The target is a heavy-metal-associated domain-containing protein from Cetobacterium.

Target sequence: MKRKVLINGMSCMNCVRHVKEALEEIPGMESVQVDLATKSAIITGDVAESLIVKVLADHDYEVLEFQQV

Starting nanobody, numbered sequentially along the chain: QVQLQESGGGLVQPGGSLRLSCAASGSISSFKNMGWYRQAPGKQRELVAAIRTRDLTNYADSVKGRFTISRDNAKNTVYLQMNSLKPEDTAVYYCTARSRETGVLYWGQGTQVTVSS

Computed backbone of the complex, before any changes:
């Protein structure tokens, strides 16, 4: 199932790369597409929202909201 | 670039155990995570277990307490210990590994596990 993650703290392309790399570390994550303009990521994979929040917070990114897409 | 070779599948009775192994070979030597998916006939592929390092794991609810994933990073090998097997665990099991350098997710060819009396 595809989900959209709204992320605070993404201000540049280096941040986009760091967010993508962090999300890809999560075991069970399949696809990750990060968009700077919307400050969000589109993800697929059987990964609990709490794990996403934890891993992004470990890299200094705050999750604002999850949306089903 | 990467070849993933699964082994350890086979036929087992309900309640039995199997241990799957998957070794990565090729030009890529570093992986962000490794894992196992499975697909039964007529069903969609599903995550079974995945492991980032030795300390962060993700298990499907249906296998928690019965299956254990582990990893030998020096050998680029991931293992799945499957205990208390049930007929509903019957599927082709696929190994996965995600490249640290590129983020590409690689898939093995699969190994059959059949749980039947």
């Amino acid at each position: 199932m595809k989900r959209k993650v709204l992320i605070n703290g993404m201000s540049c392309m280096n941040c986009v790369r760091h967010v993508k790399e962090a999300l890809e570390e999560i075991p069970g994550m399949e696809s990750v597409q990060v968009d700077l303009a919307t400050k969000s990521a589109i993800i697929t994979g059987d990964v609990a929202e709490s794990l996403i929040v934890k891993v992004l917070a470990d890299h200094d990114y705050e999750v604002l909201e999850f949306q089903q897409v | 670039q990467v070849q993933l070779q699964e082994s350890g599948g086979g036929l087992v009775q309900p309640g039995g155990s199997l241990r799957l192994s998957c070794a990565a070979s090729g030009s890529i030597s570093s992986f962000k995570n490794m894992g196992w998916y499975r697909q039964a006939p007529g069903k969609q592929r599903e995550l079974v277990a995945a492991i980032r390092t030795r300390d962060l794991t993700n298990y499907a609810d249906s296998v928690k307490g019965r299956f254990t994933i582990s990893r030998d990073n020096a050998k680029n090998t991931v293992y799945l210990q499957m205990n208390s097997l049930k007929p509903e665990d019957t599927a082709v099991y696929y190994c996965t590994a995600r490249s640290r350098e590129t983020g590409v997710l690689y898939w093995g060819q699969g190994t059959q596990v059949t749980v039947s009396s």

All structures and outcomes here are computed: a score for the modelled interface, rather than an experiment, decides how each variant fares.

What happens when the binder changes K to R at position 32, in CDR1, and R to Y at position 98, in CDR3? K32 forms a salt bridge with the target's E24, packs against E24 and E25, and hydrogen-bonds to the backbone of E21. R98 packs against E24 and hydrogen-bonds to the backbones of E24, M29 and E30.

Predicted affinity falls sharply, and the starting design stays. The model cannot place the variant reliably. Disturbing two hydrogen-bonding residues at once may be too much in this setting, though neither edit can be blamed alone.

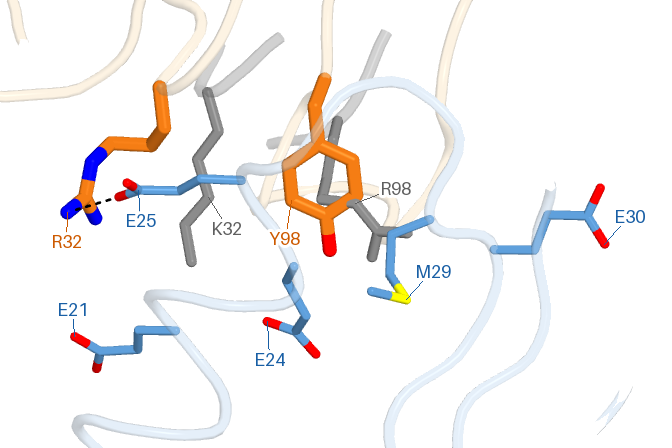
K to R at position 32 and R to Y at position 98 near the target's E21, E24, E25 and E30, with old side chains gray, new ones orange and target residues blue. These views use one predicted model apiece and draw its polar contacts as dashes; the text goes by what most predictions agree on, which may be fewer bonds.

How does the starting design take N to E at position 58, in CDR2, with R to P at position 98? N58 rests on the target's P27 and hydrogen-bonds to the backbones of P27 and D46, while R98 holds the backbone around E30.

The variant comes out far behind in the prediction, with no dependable pose. Neither new side chain can donate hydrogen bonds as the old ones do, and glutamate may also be repelled by the target's D46.

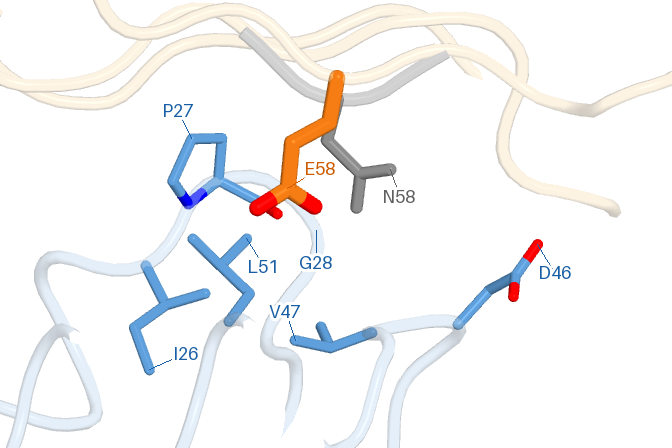
N to E at position 58, overlaid on the earlier pose, near the target's P27 and D46.

Suppose S to D at position 29 joins K to R at position 32 and R to Y at position 98. What follows, given that the binder's S29 has no steady contact, while K32 and R98 both touch the target's E24?

This variant is far inferior by the score, and its placement is uncertain. The added aspartate does not rescue the pair from the first variant.

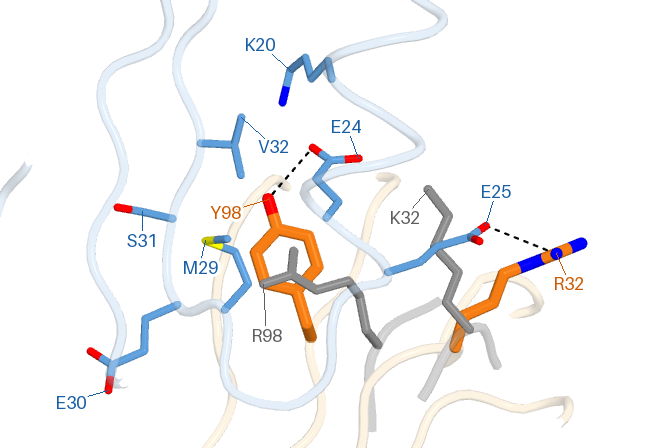
R to Y at position 98 and K to R at position 32, with the target's E24, E25 and E30.

What about G to E at position 103 and L to Y at position 105, both in CDR3? G103 only grazes the target's E24, and L105 packs against E30.

Predicted affinity decreases greatly, and no clear binding arrangement emerges. A glutamate near the target's E24 could be repelled, and tyrosine may be too bulky for the leucine's place.

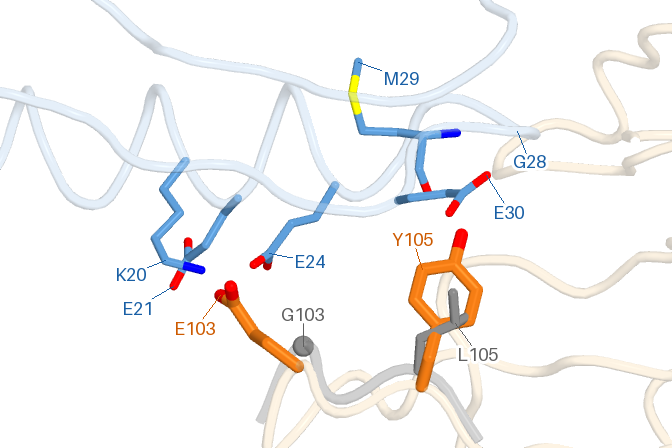
L to Y at position 105 and G to E at position 103, overlaid on the earlier pose, near the target's E24 and E30.

How do K to Y at position 32 and G to S at position 103 fare? K32 pairs its charge with the target's E24, which G103 scarcely reaches.

The pair is predicted to be very harmful, leaving the pose unresolved. Tyrosine cannot form the lysine's salt bridge, a plausible cost, although losing glycine's flexibility could also matter.

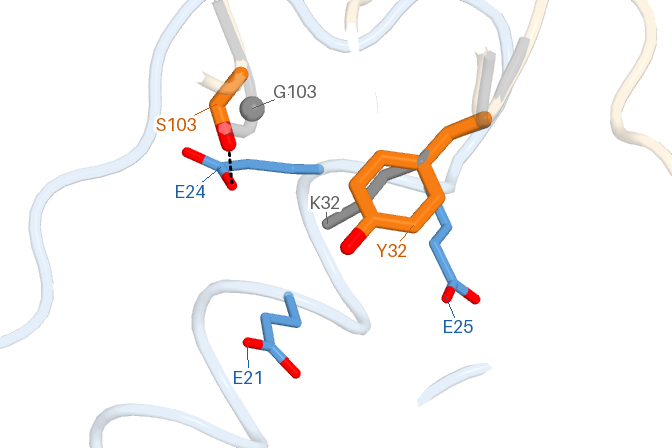
K to Y at position 32 and G to S at position 103, beside the target's E21, E24 and E25.

What is the effect of N to E at position 33, D to G at position 55 and V to I at position 104? N33 hydrogen-bonds to the backbones of the target's E24 and E25; the other two make no lasting contact.

Predicted affinity falls steeply, and the model finds no convincing complex. The likeliest culprit is the binder's E33, which would bring a negative charge up to two target glutamates.

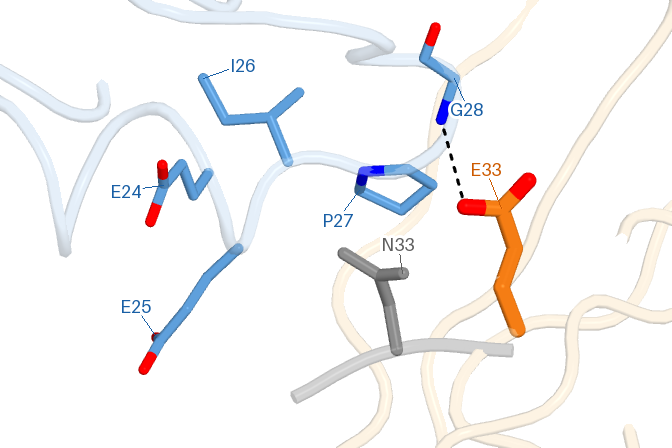
N to E at position 33, with the target's E24, E25 and P27.

Consider K to D at position 32, L to F at position 56 and L to K at position 105. K32 bridges to the target's E24, L56 in CDR2 lies against its P27 and L51, and L105 against E30. What does the model make of these edits?

The variant comes out far behind in the prediction and has no trustworthy pose. Reversing the charge at position 32 probably turns attraction into repulsion. K105 might pair with the target's E30, but any such benefit is hidden.

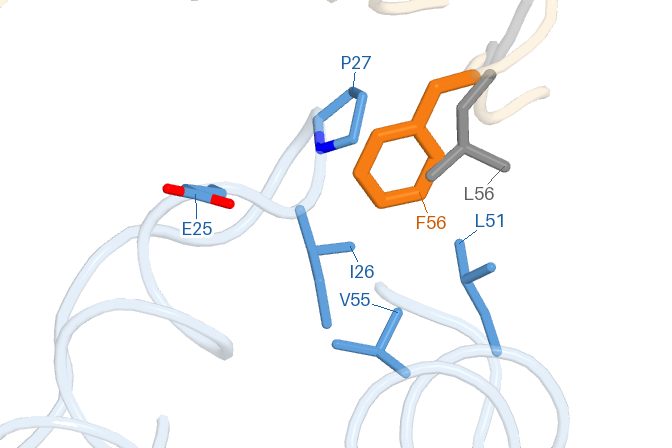
L to F at position 56, near the target's P27, L51 and V55.

What if N to E at position 33 comes with R to W at position 52 and L to F at position 56? N33 binds the target's backbone at E24 and E25. R52, in CDR2, forms a salt bridge with E25 and packs against it and P27, which L56 also touches.

The result is much inferior by the score, with no settled placement. The edits add an acid and remove a base beside the target's E25, and two aromatic rings may crowd P27.

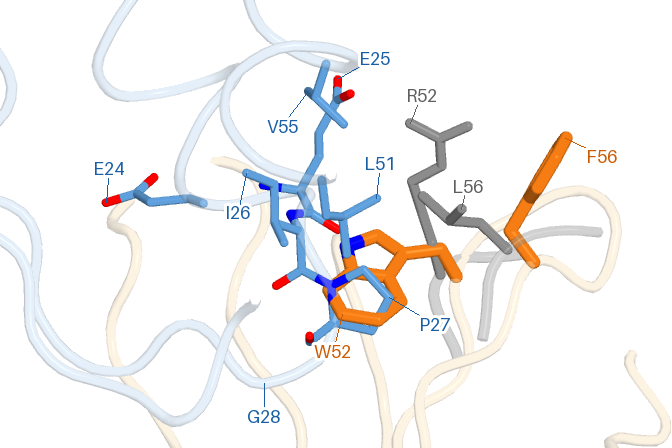
R to W at position 52 and L to F at position 56, overlaid on the earlier pose, around the target's E25, P27 and L51.

Where does K to R at position 32 lead when paired with R to N at position 52? The old residues form salt bridges with the target's E24 and E25 respectively, and R52 also covers P27.

Predicted affinity rises, and this becomes the best design so far. R32 packs against and forms salt bridges with the target's E21, E24 and E25, all on one helix. N52 keeps the P27 contact and hydrogen-bonds to the backbone of E25. Backbone hydrogen bonds from position 32 to E21, N33 to E25 and R98 to E24 disappear. Arginine's broad charged tip seems to suit the acidic cluster, perhaps freeing position 52 for a smaller polar residue, but the edits share the credit.

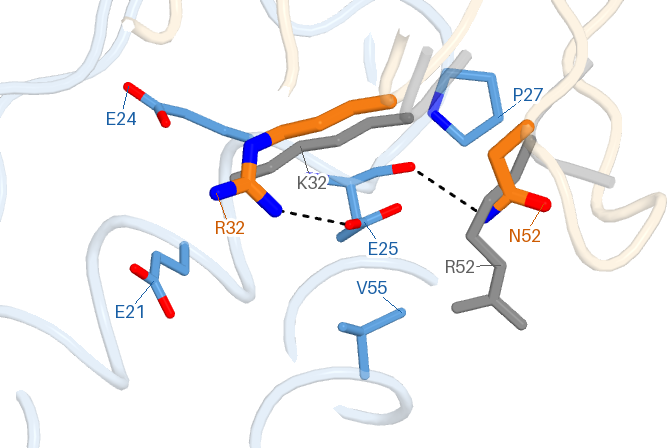
K to R at position 32 and R to N at position 52, with the target's E21, E24, E25 and P27.

With R32 and N52 in place, what comes of A to V at position 50, I to M at position 51 and N to Y at position 52? These CDR2 residues all meet the target's P27, I51 only faintly, and N52 also bonds to the backbone of E25.

The combination is predicted to be strongly harmful, and the model cannot dock it with confidence. Larger side chains may leave too little room for P27, and tyrosine is unlikely to reproduce asparagine's short hydrogen bond.

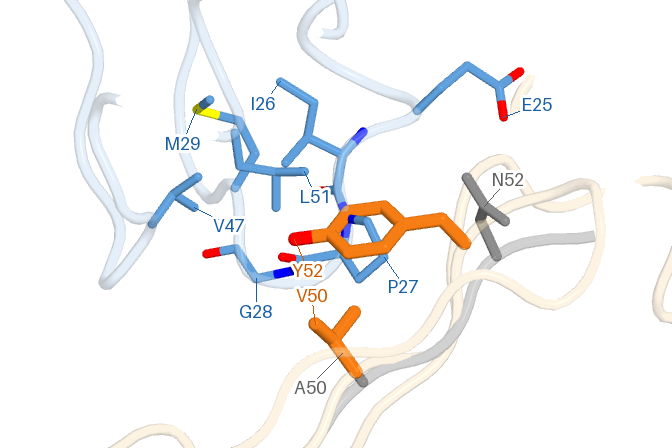
N to Y at position 52 and A to V at position 50, overlaid on the earlier pose, near the target's E25 and P27.

How does the best design so far respond to A to Y at position 50, L to E at position 56 and R to N at position 100? A50 and L56 pack against the target's P27, L56 also against L51, and R100 in CDR3 forms a salt bridge with E25.

Predicted affinity decreases markedly, without a reliable pose. Each edit could contribute, through crowding at 50, charge on a nonpolar patch at 56, or a lost charge pair at 100.

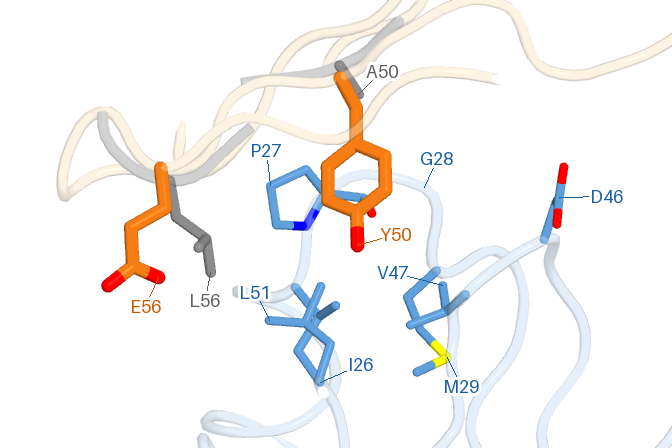
A to Y at position 50 and L to E at position 56, overlaid on the earlier pose, near the target's P27 and L51.

What do N to T at position 33, R to Y at position 98 and V to I at position 104 do together? N33 bonds to the backbone of the target's E24. R98 packs against E24 and bonds to the backbones of M29 and E30, while V104 has no steady partner.

The variant comes out ahead in the prediction, and all three edits are kept. T33 packs against the target's E25 and P27. Y98 hydrogen-bonds to E24 and packs against E24 and E30, and I104 makes no steady contact. R100 gains a salt bridge with E21 and packing on E21 and E24, while R32 loses that packing and its bridge to E24. Closer side-chain fit may outweigh the lost backbone bonds. R32 and Y98 fared poorly together earlier, so their value apparently depends on the surrounding residues.

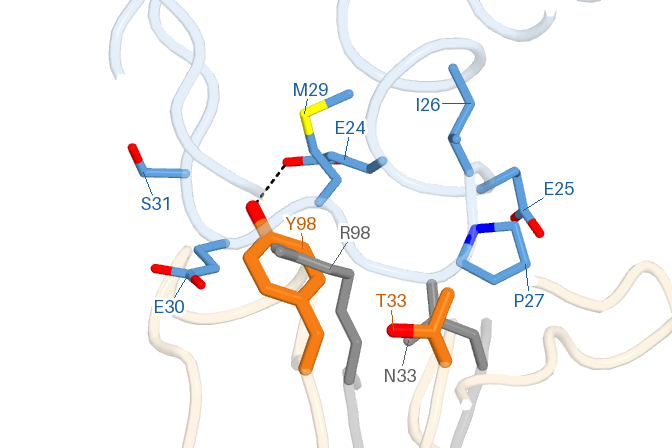
R to Y at position 98 and N to T at position 33, with the target's E24, E25, P27 and E30.

From there, what follows from R to E at position 32 and N to D at position 52? Both old residues engage the target's E25, R32 through its charge and N52 through the backbone.

Predicted affinity falls a long way, and the complex is poorly defined. Two new acids facing a glutamate-rich helix are probably repelled, and aspartate lacks asparagine's hydrogen-bond donor.

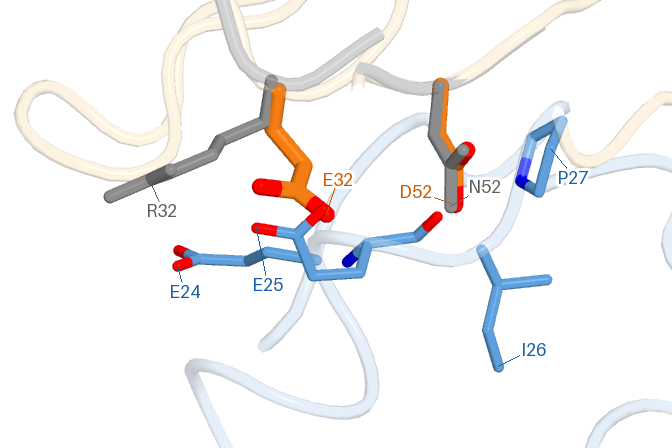
N to D at position 52 and R to E at position 32, overlaid on the earlier pose, near the target's E24, E25 and P27.

What about T to D at position 33 with T to I at position 57? T33 lies against the target's E25 and P27, and T57 in CDR2 just brushes P27.

The variant is far inferior by the score, and the binder shifts. D33 touches only P27, and I57 grazes the target's L51. R32 gains bonds to the backbones of E24 and M29, and L56 meets I26, but the framework residues Y37 and R45 lose hold of E30. Repulsion between D33 and the acidic helix may drive the move, so the new contacts come at the expense of established ones.

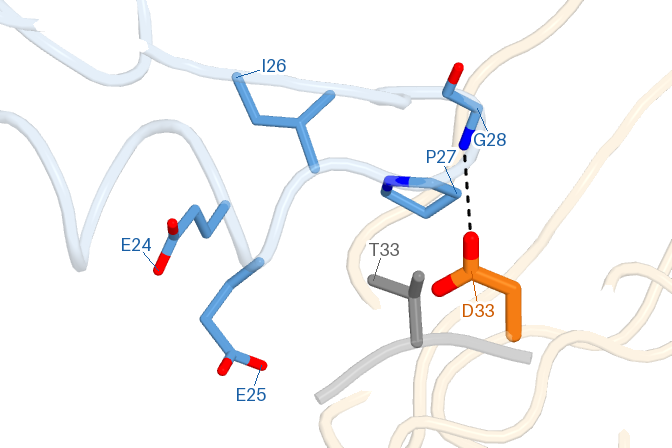
T to D at position 33, beside the target's E24, E25 and P27.

What happens with S to D at position 29, in CDR1, and S to A at position 99, in CDR3? Neither serine touches the target steadily.

Predicted affinity increases, making this the best design so far. Neither new residue makes steady contact either. R32 regains its packing and salt bridge with the target's E24, while T33 loses P27 and R100 loses E21. The edits may adjust the loops indirectly, but the contacts do not clearly explain the gain.

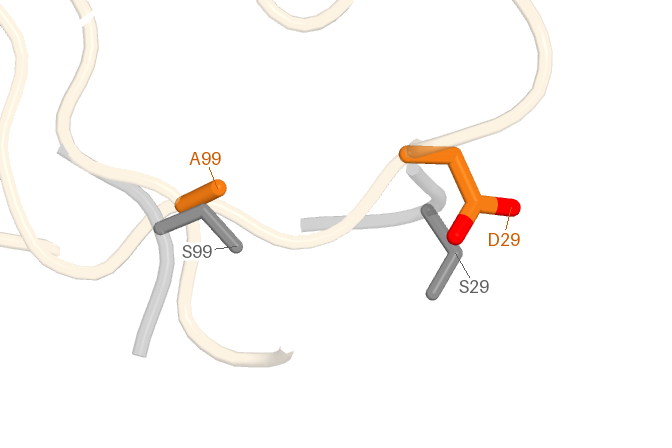
S to D at position 29 and S to A at position 99, with no target residue close enough to be drawn.

With D29 and A99 carried forward, how do R to E at position 32 and N to H at position 52 fare? R32 forms salt bridges with the target's E24 and E25, and N52 holds the E25 backbone and touches P27.

The variant comes out far behind in the prediction, with its pose in doubt. Charge reversal at position 32 is again a likely cause, so histidine cannot be judged separately.

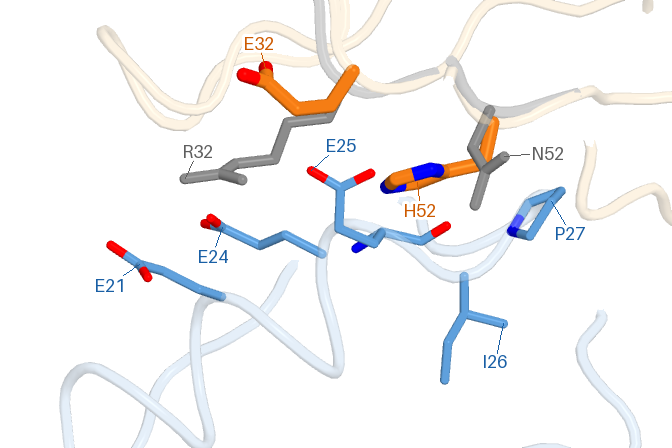
R to E at position 32 and N to H at position 52, overlaid on the earlier pose, near the target's E21, E24, E25 and P27.

What is the effect of T to R at position 33 and A to F at position 50? T33 packs against the target's E25, and A50 against P27.

The pair is predicted to be highly harmful, and no firm placement is found. Although arginine complements the target's charge, both replacements are much larger and may not fit.

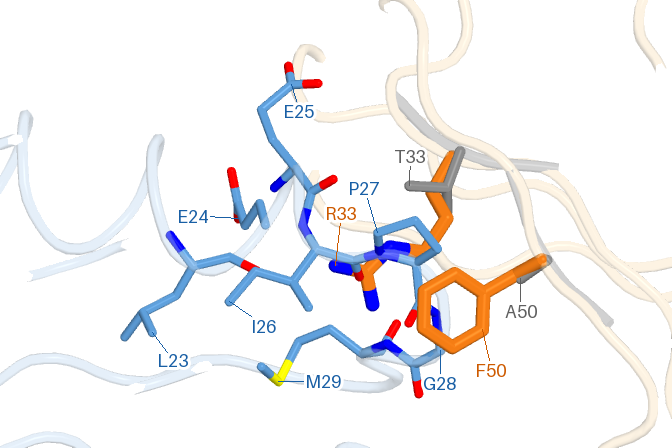
T to R at position 33 and A to F at position 50, overlaid on the earlier pose, near the target's E25 and P27.

Suppose the edits are R to H at position 32, R to H at position 100 and G to K at position 103. What follows, given that R32 spans the target's E21, E24 and E25, while R100 and G103 only skim E25 and E24 respectively?

Predicted affinity decreases sharply, and the model offers no credible pose. Histidine is shorter than arginine and mostly neutral, so it probably cannot sustain the salt bridges. The added lysine does not make up the difference.

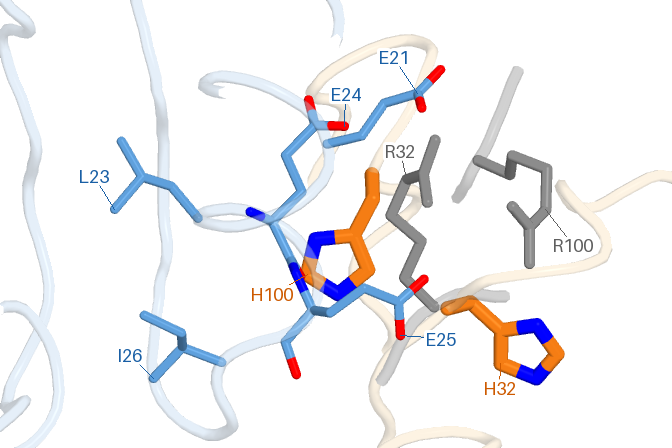
R to H at positions 32 and 100, overlaid on the earlier pose, near the target's E21, E24 and E25.

How about R to Y at position 32, I to W at position 51 and L to Y at position 105? R32 sits on the target's three helix glutamates, I51 hardly reaches P27, and L105 rests on E30.

The variant is greatly inferior by the score and cannot be positioned reliably. Losing the charge at 32 is a plausible reason, and tryptophan at the largely inward-facing position 51 may strain the binder itself.

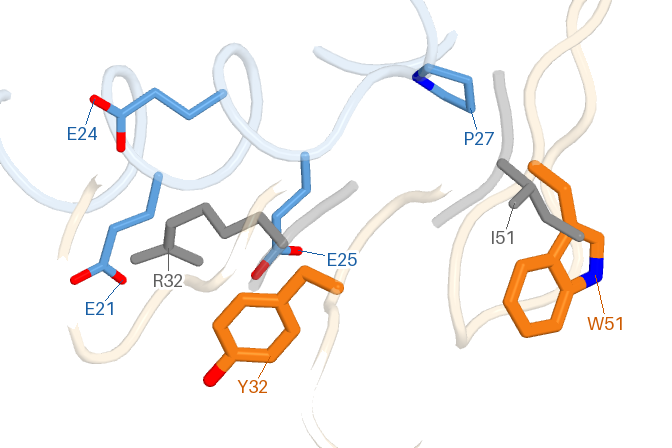
R to Y at position 32 and I to W at position 51, with the target's E21, E24, E25 and P27.

The best design overall carries D29, R32, T33, N52, Y98, A99 and I104. It comes out far ahead of the start in the prediction, with a confidently modelled interface.

Its sequence is: QVQLQESGGGLVQPGGSLRLSCAASGSIDSFRTMGWYRQAPGKQRELVAAINTRDLTNYADSVKGRFTISRDNAKNTVYLQMNSLKPEDTAVYYCTAYARETGILYWGQGTQVTVSS

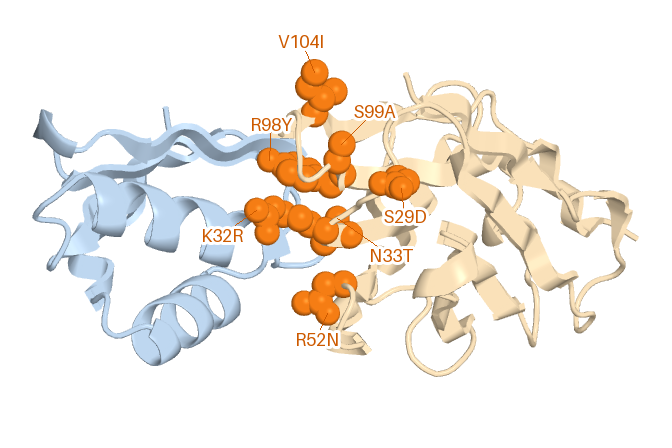
The whole final complex, with the target pale blue, the binder pale orange and side chains that differ from the start as orange spheres.

Against the target's acidic helix, the predictions favor a long, positive side chain at binder position 32, with arginine covering E21, E24 and E25, and a small neutral one such as threonine at 33. Around the target's P27 they favor compact packing from A50 and L56, plus asparagines at 52 and 58 that bond to the target's backbone. The target's E30 is held by the binder's Y37, Y98 and L105, with Y98 also hydrogen-bonding to E24, and framework L47 rests against D46.

The predictions disfavor acids at binder positions 32, 33, 52, 56 and 58, loss of the positive charge at 32, and added bulk around P27 or at 105. Because every variant combines edits, these are patterns rather than isolated effects, and a residue that fares poorly in one combination can belong in another.